The chemical problem at this site is how to cover a patch that is both charged and greasy. The target, an excisionase family DNA binding protein from Rhodobacterales, presents arginines and glutamates beside aromatic side chains and stretches of exposed backbone. A binder has to replace the water around those polar groups while fitting the hydrophobic surface between them.

The target sequence: MEQFDDMLTPREWCKKLQKSGAIISERALRTKAREHGQFYALGRAMMLSADHVEKLLTLDAANSKRAD

The starting antibody Fv: VH: EVKLVESGGGLVQPGGSLRLSCATSGFNFKFSAMAWVRQPPGKALEWLAFINNLNGKYTTDYSASVKGRFTISRDNSQSILYLQMNTLRAEDSATYYCARFDVLDPDKTYWGQGTLVTVSA VL: QVLMTQTPLSLPVSLGDQASISCRSSQSLVNSDDITYLEWYLQKPGQSPKLLIYKASDRASGVPDRFSGSGSGTDFTLKISRVEAEDLGVYYCFQGLQNPFTFGGGTKLEIK

Every structure and outcome here is a prediction, and nothing comes from measurement. Numbering is sequential along each chain, not an antibody scheme. Residues marked heavy or light belong to the antibody, and all others to the target.

## Candidate 1: heavy 104

The first mutation is glutamate in place of heavy Leu104, in CDR-H3. The leucine rests against target Arg30 and Met46, and its backbone hydrogen bonds to that of Arg44.

This is predicted to improve binding, so it becomes the current lead. The glutamate keeps those contacts and adds a salt bridge to Arg30. Its methylenes probably do enough of the leucine's packing while its carboxylate answers a previously unmatched charge.

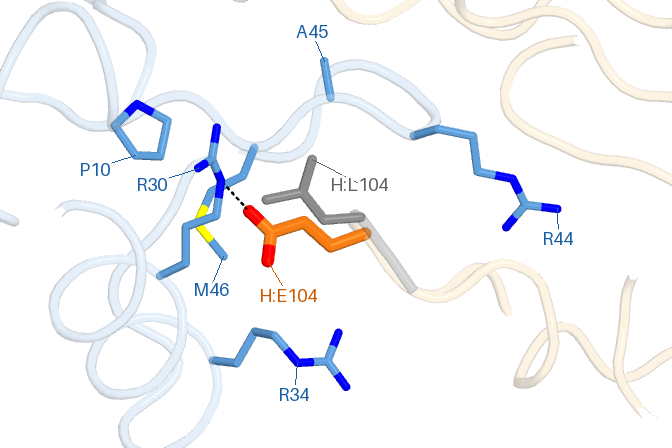
Glutamate (orange) in place of heavy Leu104 (gray), with target residues in blue, including Arg30, Arg44 and Met46. These views use one predicted model apiece and draw its polar contacts as dashes; some don't hold up in repeat predictions, and the text doesn't count them.

## Candidate 2: heavy 31 and 105, light 97

Here we have histidine in place of heavy Phe31, glutamate in place of heavy Asp105 and valine in place of light Leu97. The phenylalanine lies against target His36 and Gly37, the aspartate only grazes Arg34, and the leucine brushes Leu42.

Predicted affinity is higher, and all three mutations pass into the current lead. The histidine keeps the phenylalanine's contacts, and the valine sits lightly by Leu42 and Ala45. Heavy Glu105 now packs along Arg34 and forms a salt bridge with it. The reach of an extra methylene is a plausible explanation, though the three effects cannot be separated.

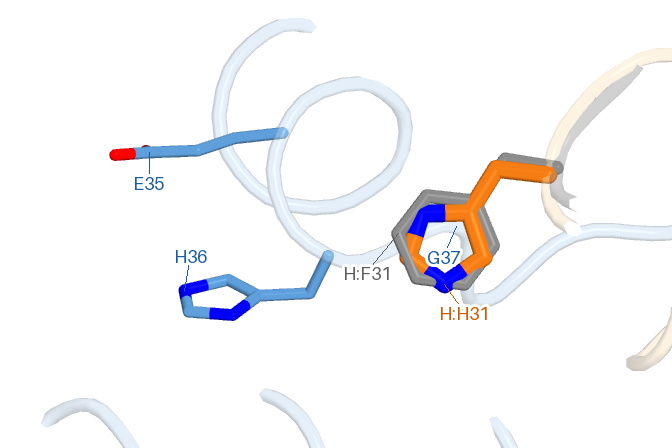
Histidine in place of heavy Phe31, beside target Glu35, His36 and Gly37.

## Candidate 3: heavy 107

Next comes glutamate in place of heavy Asp107, a CDR-H3 residue with no lasting contact with the target.

Predicted affinity is essentially unchanged, and the aspartate stays. The glutamate finds no steady partner either. Lengthening an acid presumably helps only when it brings something within reach.

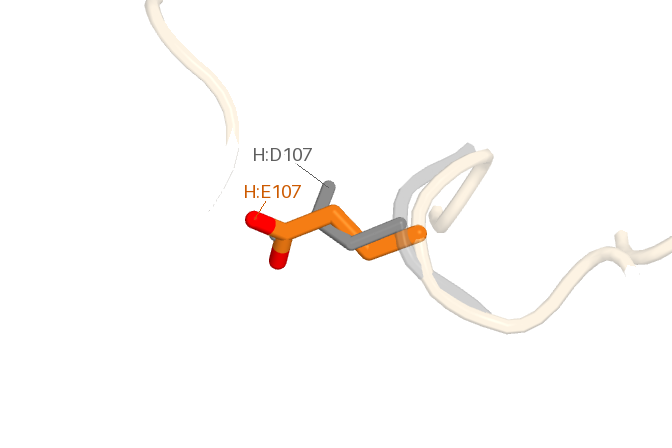
Glutamate in place of heavy Asp107, with no target residue near enough to be drawn.

## Candidate 4: heavy 102

This candidate has arginine in place of heavy Asp102, whose backbone hydrogen bonds to target Arg44.

The mutation is predicted to impair binding severely and is dropped. The backbone bond survives, but the new positive charge sits close to Arg34, making repulsion the likely cause. CDR-H2 contacts shift too: heavy Asn55 loses Gly37 and bonds to Tyr40, while heavy Leu54 picks up Gln38 and Tyr40.

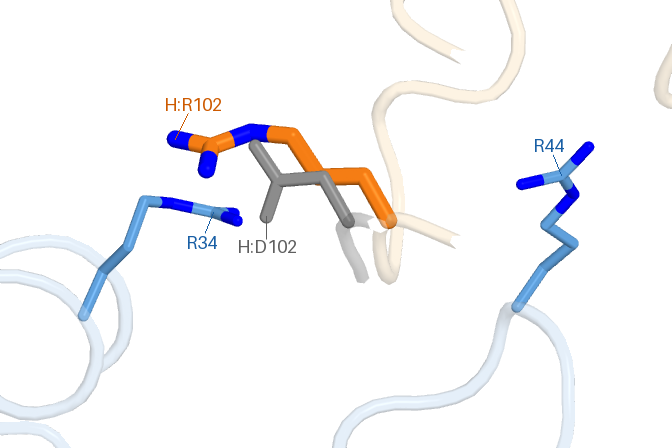
Arginine in place of heavy Asp102, with target Arg34 and Arg44.

## Candidate 5: heavy 56 and 105, light 39

The mutations are valine in place of heavy Gly56, arginine in place of heavy Glu105 and glutamine in place of light Glu39. The glycine makes a main-chain hydrogen bond with target Phe39. The glutamates form salt bridges with Arg34 and Arg44, respectively.

Predicted affinity is far lower, so the current lead stands. No reliable pose emerges, leaving no new contacts to inspect. Removing both acids and adding a positive charge could well be costly, as could a branched side chain in the CDR-H2 turn, but the blame cannot be divided.

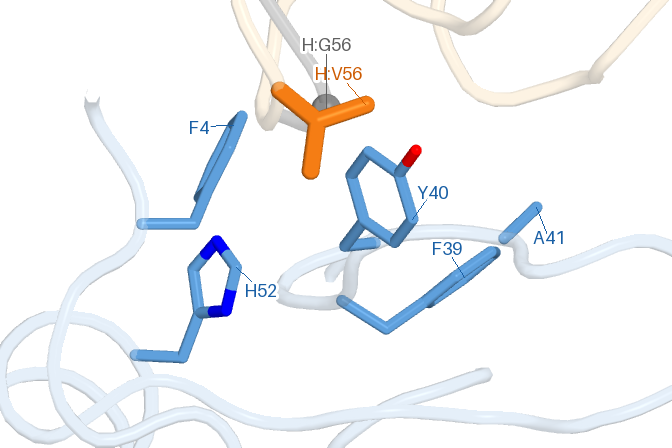
Valine in place of heavy Gly56, laid onto the current lead's pose near target Phe39, Tyr40 and Ala41.

## Candidate 6: heavy 31 and 102, light 32

This one combines asparagine in place of heavy His31, histidine in place of heavy Asp102 and aspartate in place of light Ser32. Heavy His31 packs against target His36 and Gly37, heavy Asp102 bonds to Arg44 through its backbone, and the serine hydrogen bonds to Glu12.

The set is predicted to impair binding and is not kept. The asparagine no longer reaches His36, the histidine keeps the backbone bond but gives up a negative charge, and the new aspartate lands near Glu12. Any of these could contribute. Even on an arginine-rich surface, an added acid may find another acid as its neighbor.

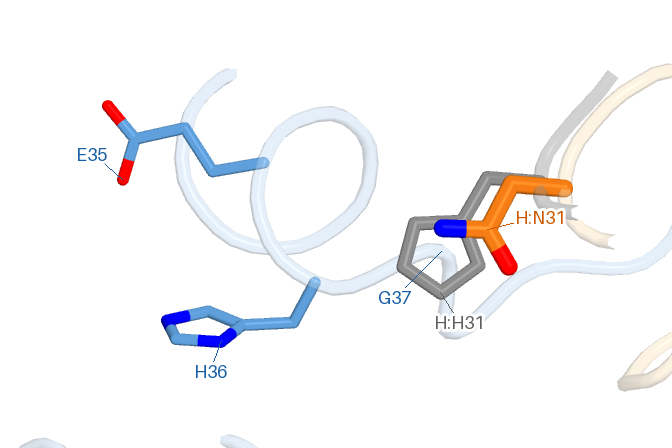
Asparagine in place of heavy His31, beside target Glu35, His36 and Gly37.

## Candidate 7: heavy 56 and 103, light 32

Now it is proline in place of heavy Gly56, phenylalanine in place of heavy Val103 and threonine in place of light Ser32. The glycine and serine hydrogen bond to target Phe39 and Glu12, respectively. The valine nestles among Phe39, Ala41, Arg44, Ala45 and Met46.

Predicted affinity falls sharply, and the candidate is set aside. The complex cannot be modelled with confidence. Proline lacks a backbone NH and restricts the loop, and phenylalanine may be too large for the valine's niche, but both explanations are conjecture.

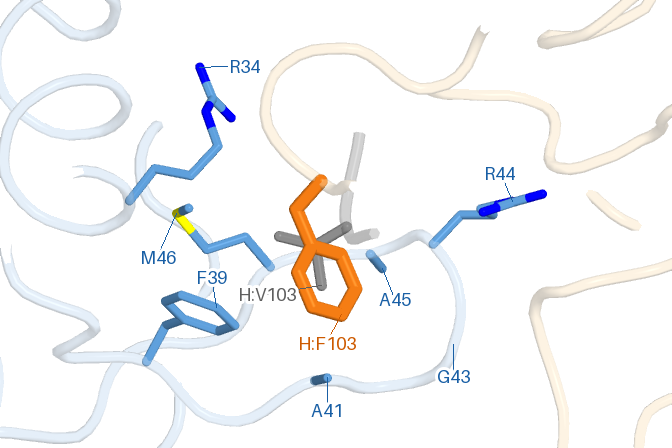
Phenylalanine in place of heavy Val103, laid onto the current lead's pose among target Phe39, Ala41, Arg44 and Met46.

## Candidate 8: light 32, 96 and 97

The light chain takes glycine in place of Ser32, tyrosine in place of Gly96 and isoleucine in place of Val97. The serine bonds to target Glu12, light Gly96 shares a backbone hydrogen bond with Arg44, and the valine skims Leu42 and Ala45.

Together they are predicted to impair binding greatly, and none is retained. The tyrosine lies against Gly43, Arg44 and Ala45, but the backbone bond is gone and light Tyr37 loses its packing on Arg44. The Glu12 bond also disappears, and the isoleucine only brushes Leu42. Crowding around Arg44 may be part of the cost.

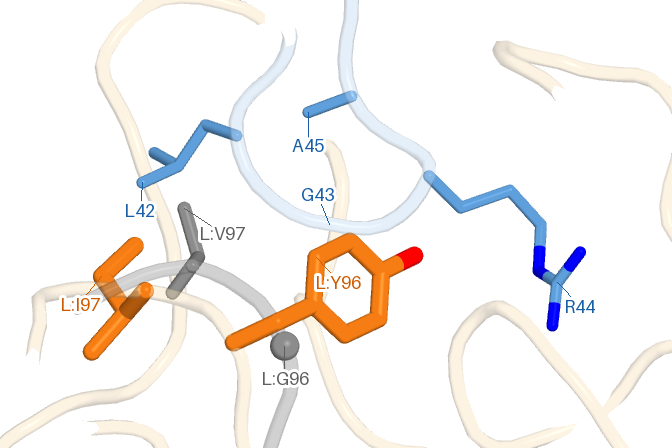
Tyrosine in place of light Gly96 and isoleucine in place of light Val97, with the old binder laid onto the new pose by target Leu42, Gly43, Arg44 and Ala45.

## Candidate 9: heavy 50, 56 and 106

The heavy chain takes tryptophan in place of Phe50, alanine in place of Gly56 and glycine in place of Pro106. The phenylalanine covers target Ala41 and Gly43, heavy Gly56 bonds to the Phe39 backbone, and the proline rests on Arg44.

Predicted affinity is lower, and the current lead holds. The tryptophan trades Gly43 for Leu42, the alanine touches Tyr40 but loses the Phe39 bond, and the new glycine hardly reaches Arg44. Every replacement of heavy Gly56 so far comes with a predicted loss, suggesting that the turn prefers glycine, although other mutations always accompany it.

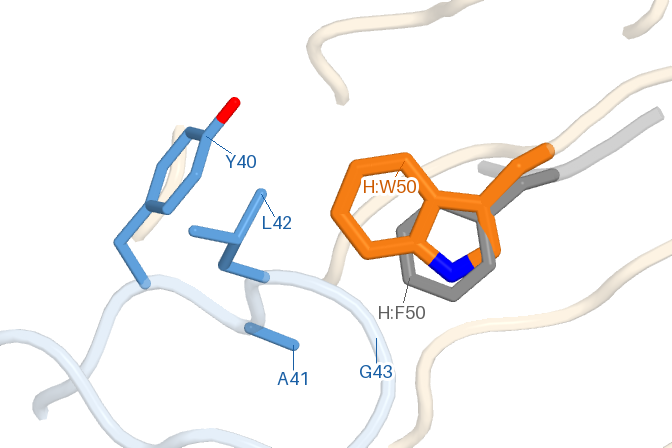
Tryptophan in place of heavy Phe50, beside target Tyr40, Ala41, Leu42 and Gly43.

## Candidate 10: light 31

This candidate carries isoleucine in place of light Asn31, a CDR-L1 residue in faint contact with target Thr9, Ala45 and Met47.

Binding is predicted to stay about the same, so the asparagine remains. The isoleucine merely grazes Thr9 and Ala45, probably burying too little surface for its hydrophobicity to matter.

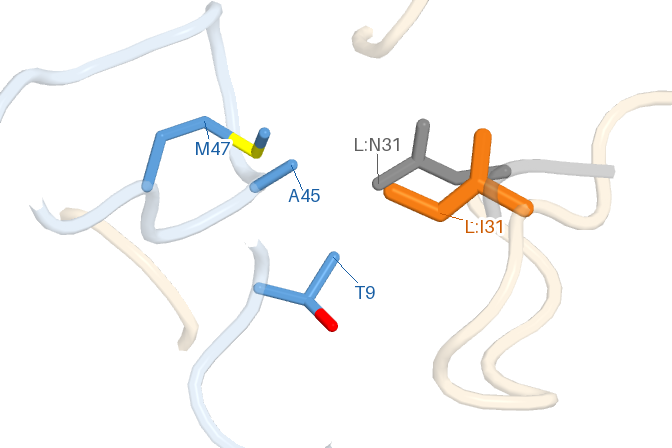
Isoleucine in place of light Asn31, near target Thr9, Ala45 and Met47.

## Candidate 11: heavy 59, 101 and 106

Here the mutations are isoleucine in place of heavy Thr59, tyrosine in place of heavy Phe101 and asparagine in place of heavy Pro106. The threonine packs against target Tyr40, and the other two against Arg44.

Predicted affinity is much lower, and the set is discarded. Each new residue keeps its predecessor's partner, and the tyrosine adds Gly43. However, heavy Glu104 and light Gly96 both lose their backbone bonds to Arg44, and heavy Arg100 comes close to Arg34. The cost may lie in a subtly reshaped CDR-H3.

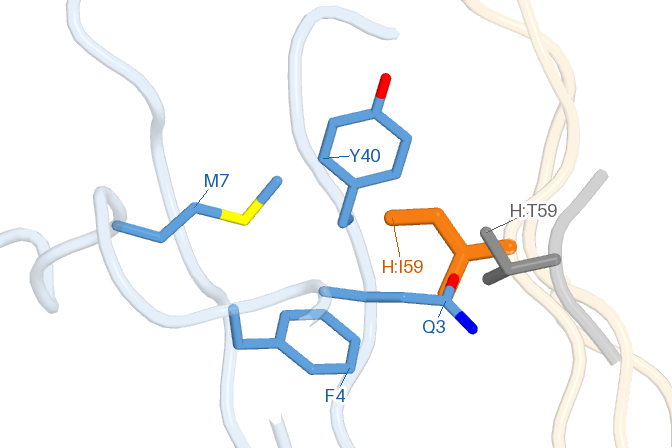
Isoleucine in place of heavy Thr59, with target Gln3, Phe4, Met7 and Tyr40.

## Candidate 12: heavy 101, light 32 and 101

This time we have leucine in place of heavy Phe101, glycine in place of light Ser32 and tryptophan in place of light Phe101. The heavy phenylalanine lies on target Arg44, the serine bonds to Glu12, and the light phenylalanine covers Leu42 and Gly43.

The combination is predicted to impair binding and goes no further. The leucine makes no steady contact, the glycine cannot keep the Glu12 bond, and the tryptophan packs on Arg44 instead of Leu42 and Gly43. Light Asn99 gains hydrogen bonds to the Ala41 and Gly43 backbone, apparently too little to offset the losses.

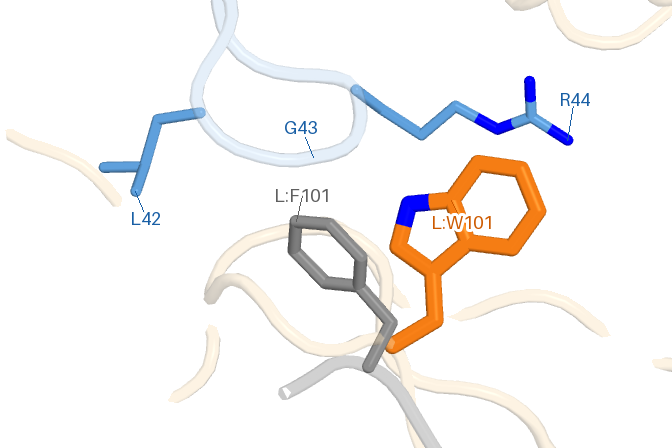
Tryptophan in place of light Phe101, beside target Leu42, Gly43 and Arg44.

## Candidate 13: heavy 101

The single mutation is arginine in place of heavy Phe101, whose ring rests against target Arg44.

Predicted affinity drops steeply, and the phenylalanine stays. The arginine still packs there but sets one positive charge against another, and heavy Asn55 loses its hold on Gly37 and Gln38. Repulsion probably matters, although the neutral tyrosine and leucine also appear in candidates with lower predicted affinity, so shape may count too.

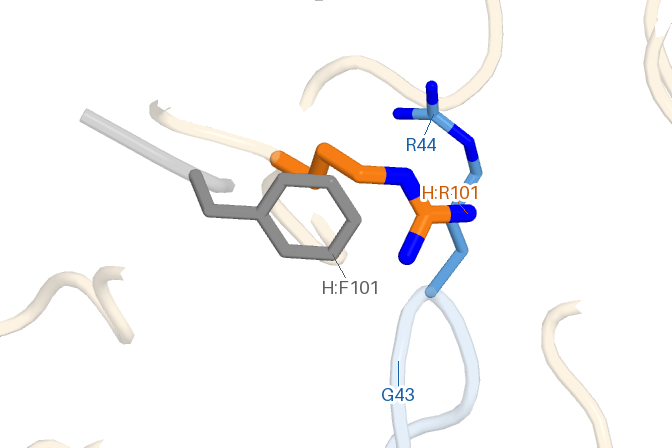
Arginine in place of heavy Phe101, with target Gly43 and Arg44.

## Candidate 14: heavy 55 and 102, light 37

This candidate has proline in place of heavy Asn55, arginine in place of heavy Asp102 and methionine in place of light Tyr37. The asparagine lies against target Gly37 and Gln38 and hydrogen bonds to Gly37 and His52. The aspartate's backbone bonds to Arg44, and the tyrosine packs on Arg44 and Ala45.

It is predicted to impair binding badly and is not carried forward. There is no trustworthy pose. Arginine at heavy 102 gives a large predicted loss by itself, so we learn little about the other two mutations.

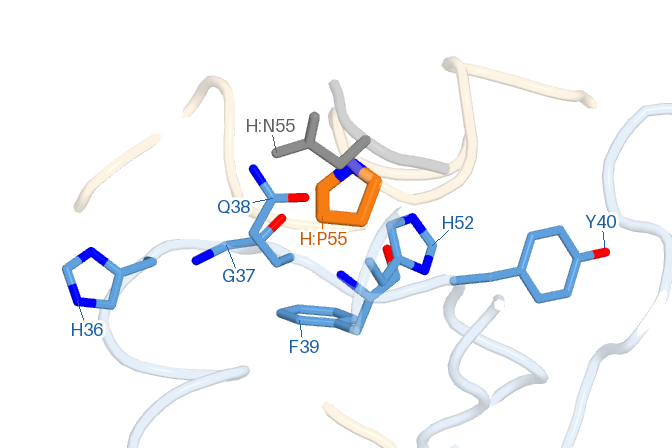
Proline in place of heavy Asn55, laid onto the current lead's pose near target Gly37, Gln38 and His52.

## Candidate 15: light 37, 98 and 100

The light chain takes leucine in place of Tyr37, threonine in place of Gln98 and leucine in place of Pro100. The tyrosine packs on target Arg44 and Ala45, while the two CDR-L3 residues have no stable target contact.

Predicted affinity is higher, making this the current lead. Light Leu37 keeps Arg44, the threonine brushes Leu42 and Gly43, and light Leu100 has no steady partner. Elsewhere, light Asp33 gains a hydrogen bond to Thr9 and packs on Arg11, though it also nears Glu12. Heavy Phe50 loses Ala41 and Gly43, and light Phe101 loses Leu42. The light loops may be settling differently, but these mixed changes do not clearly explain the gain.

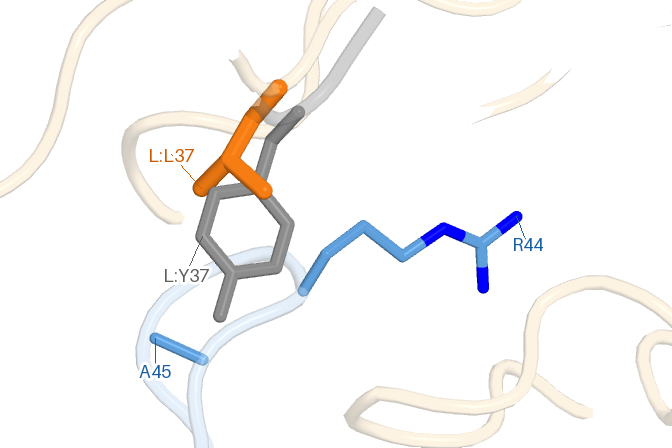
Leucine in place of light Tyr37, beside target Arg44 and Ala45.

## What the predictions favor

Candidate 15 is the best design overall. It carries heavy His31, Glu104 and Glu105 with light Leu37, Val97, Thr98 and Leu100. Its predicted affinity is far higher than that of the starting antibody, and its modelled interface is moderately confident.

Its sequence: VH: EVKLVESGGGLVQPGGSLRLSCATSGFNFKHSAMAWVRQPPGKALEWLAFINNLNGKYTTDYSASVKGRFTISRDNSQSILYLQMNTLRAEDSATYYCARFDVEEPDKTYWGQGTLVTVSA VL: QVLMTQTPLSLPVSLGDQASISCRSSQSLVNSDDITLLEWYLQKPGQSPKLLIYKASDRASGVPDRFSGSGSGTDFTLKISRVEAEDLGVYYCFQGVTNLFTFGGGTKLEIK

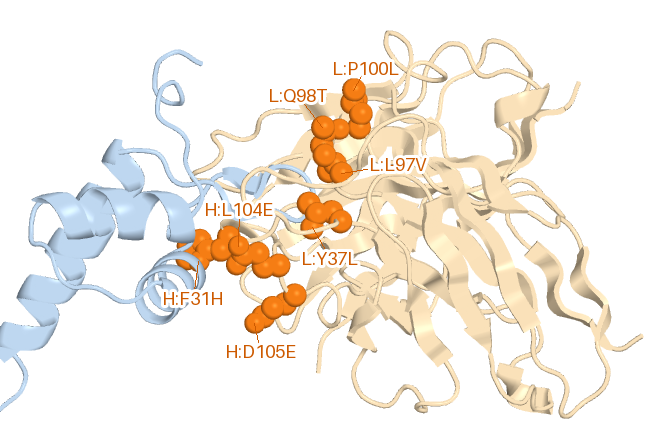
The whole final complex, with the target pale blue, the binder pale orange and side chains that differ from the start as orange spheres.

The predictions favor acids placed within reach of the target's arginines: heavy Glu104 and light Asp33 for Arg30, heavy Asp102 and Glu105 for Arg34, and light Glu39 for Arg44. Of these, only heavy Glu104 is shown to give a predicted gain on its own.

Target Arg44 is the hub. Heavy Pro106 and light Leu37 pack against it, heavy Thr109 and light Tyr41 hydrogen bond to it, and heavy Glu104 and light Gly96 pair with its backbone. Beside it, the models favor a compact hydrophobic residue at heavy 103 and an intact CDR-H2, where Asn52, Asn53, Asn55 and Gly56 bond to the target backbone between Gly37 and Ala41. At the edges, they suggest a ring at heavy 31 against His36 and a neutral hydrogen bond donor at light 32 for Glu12.

The clearest thing to avoid is positive charge at heavy 101 or 102. On weaker evidence from combined mutations, the predictions also disfavor replacing heavy Gly56, Pro106 or light Gly96, adding bulk at heavy 103, and putting an acid at light 32.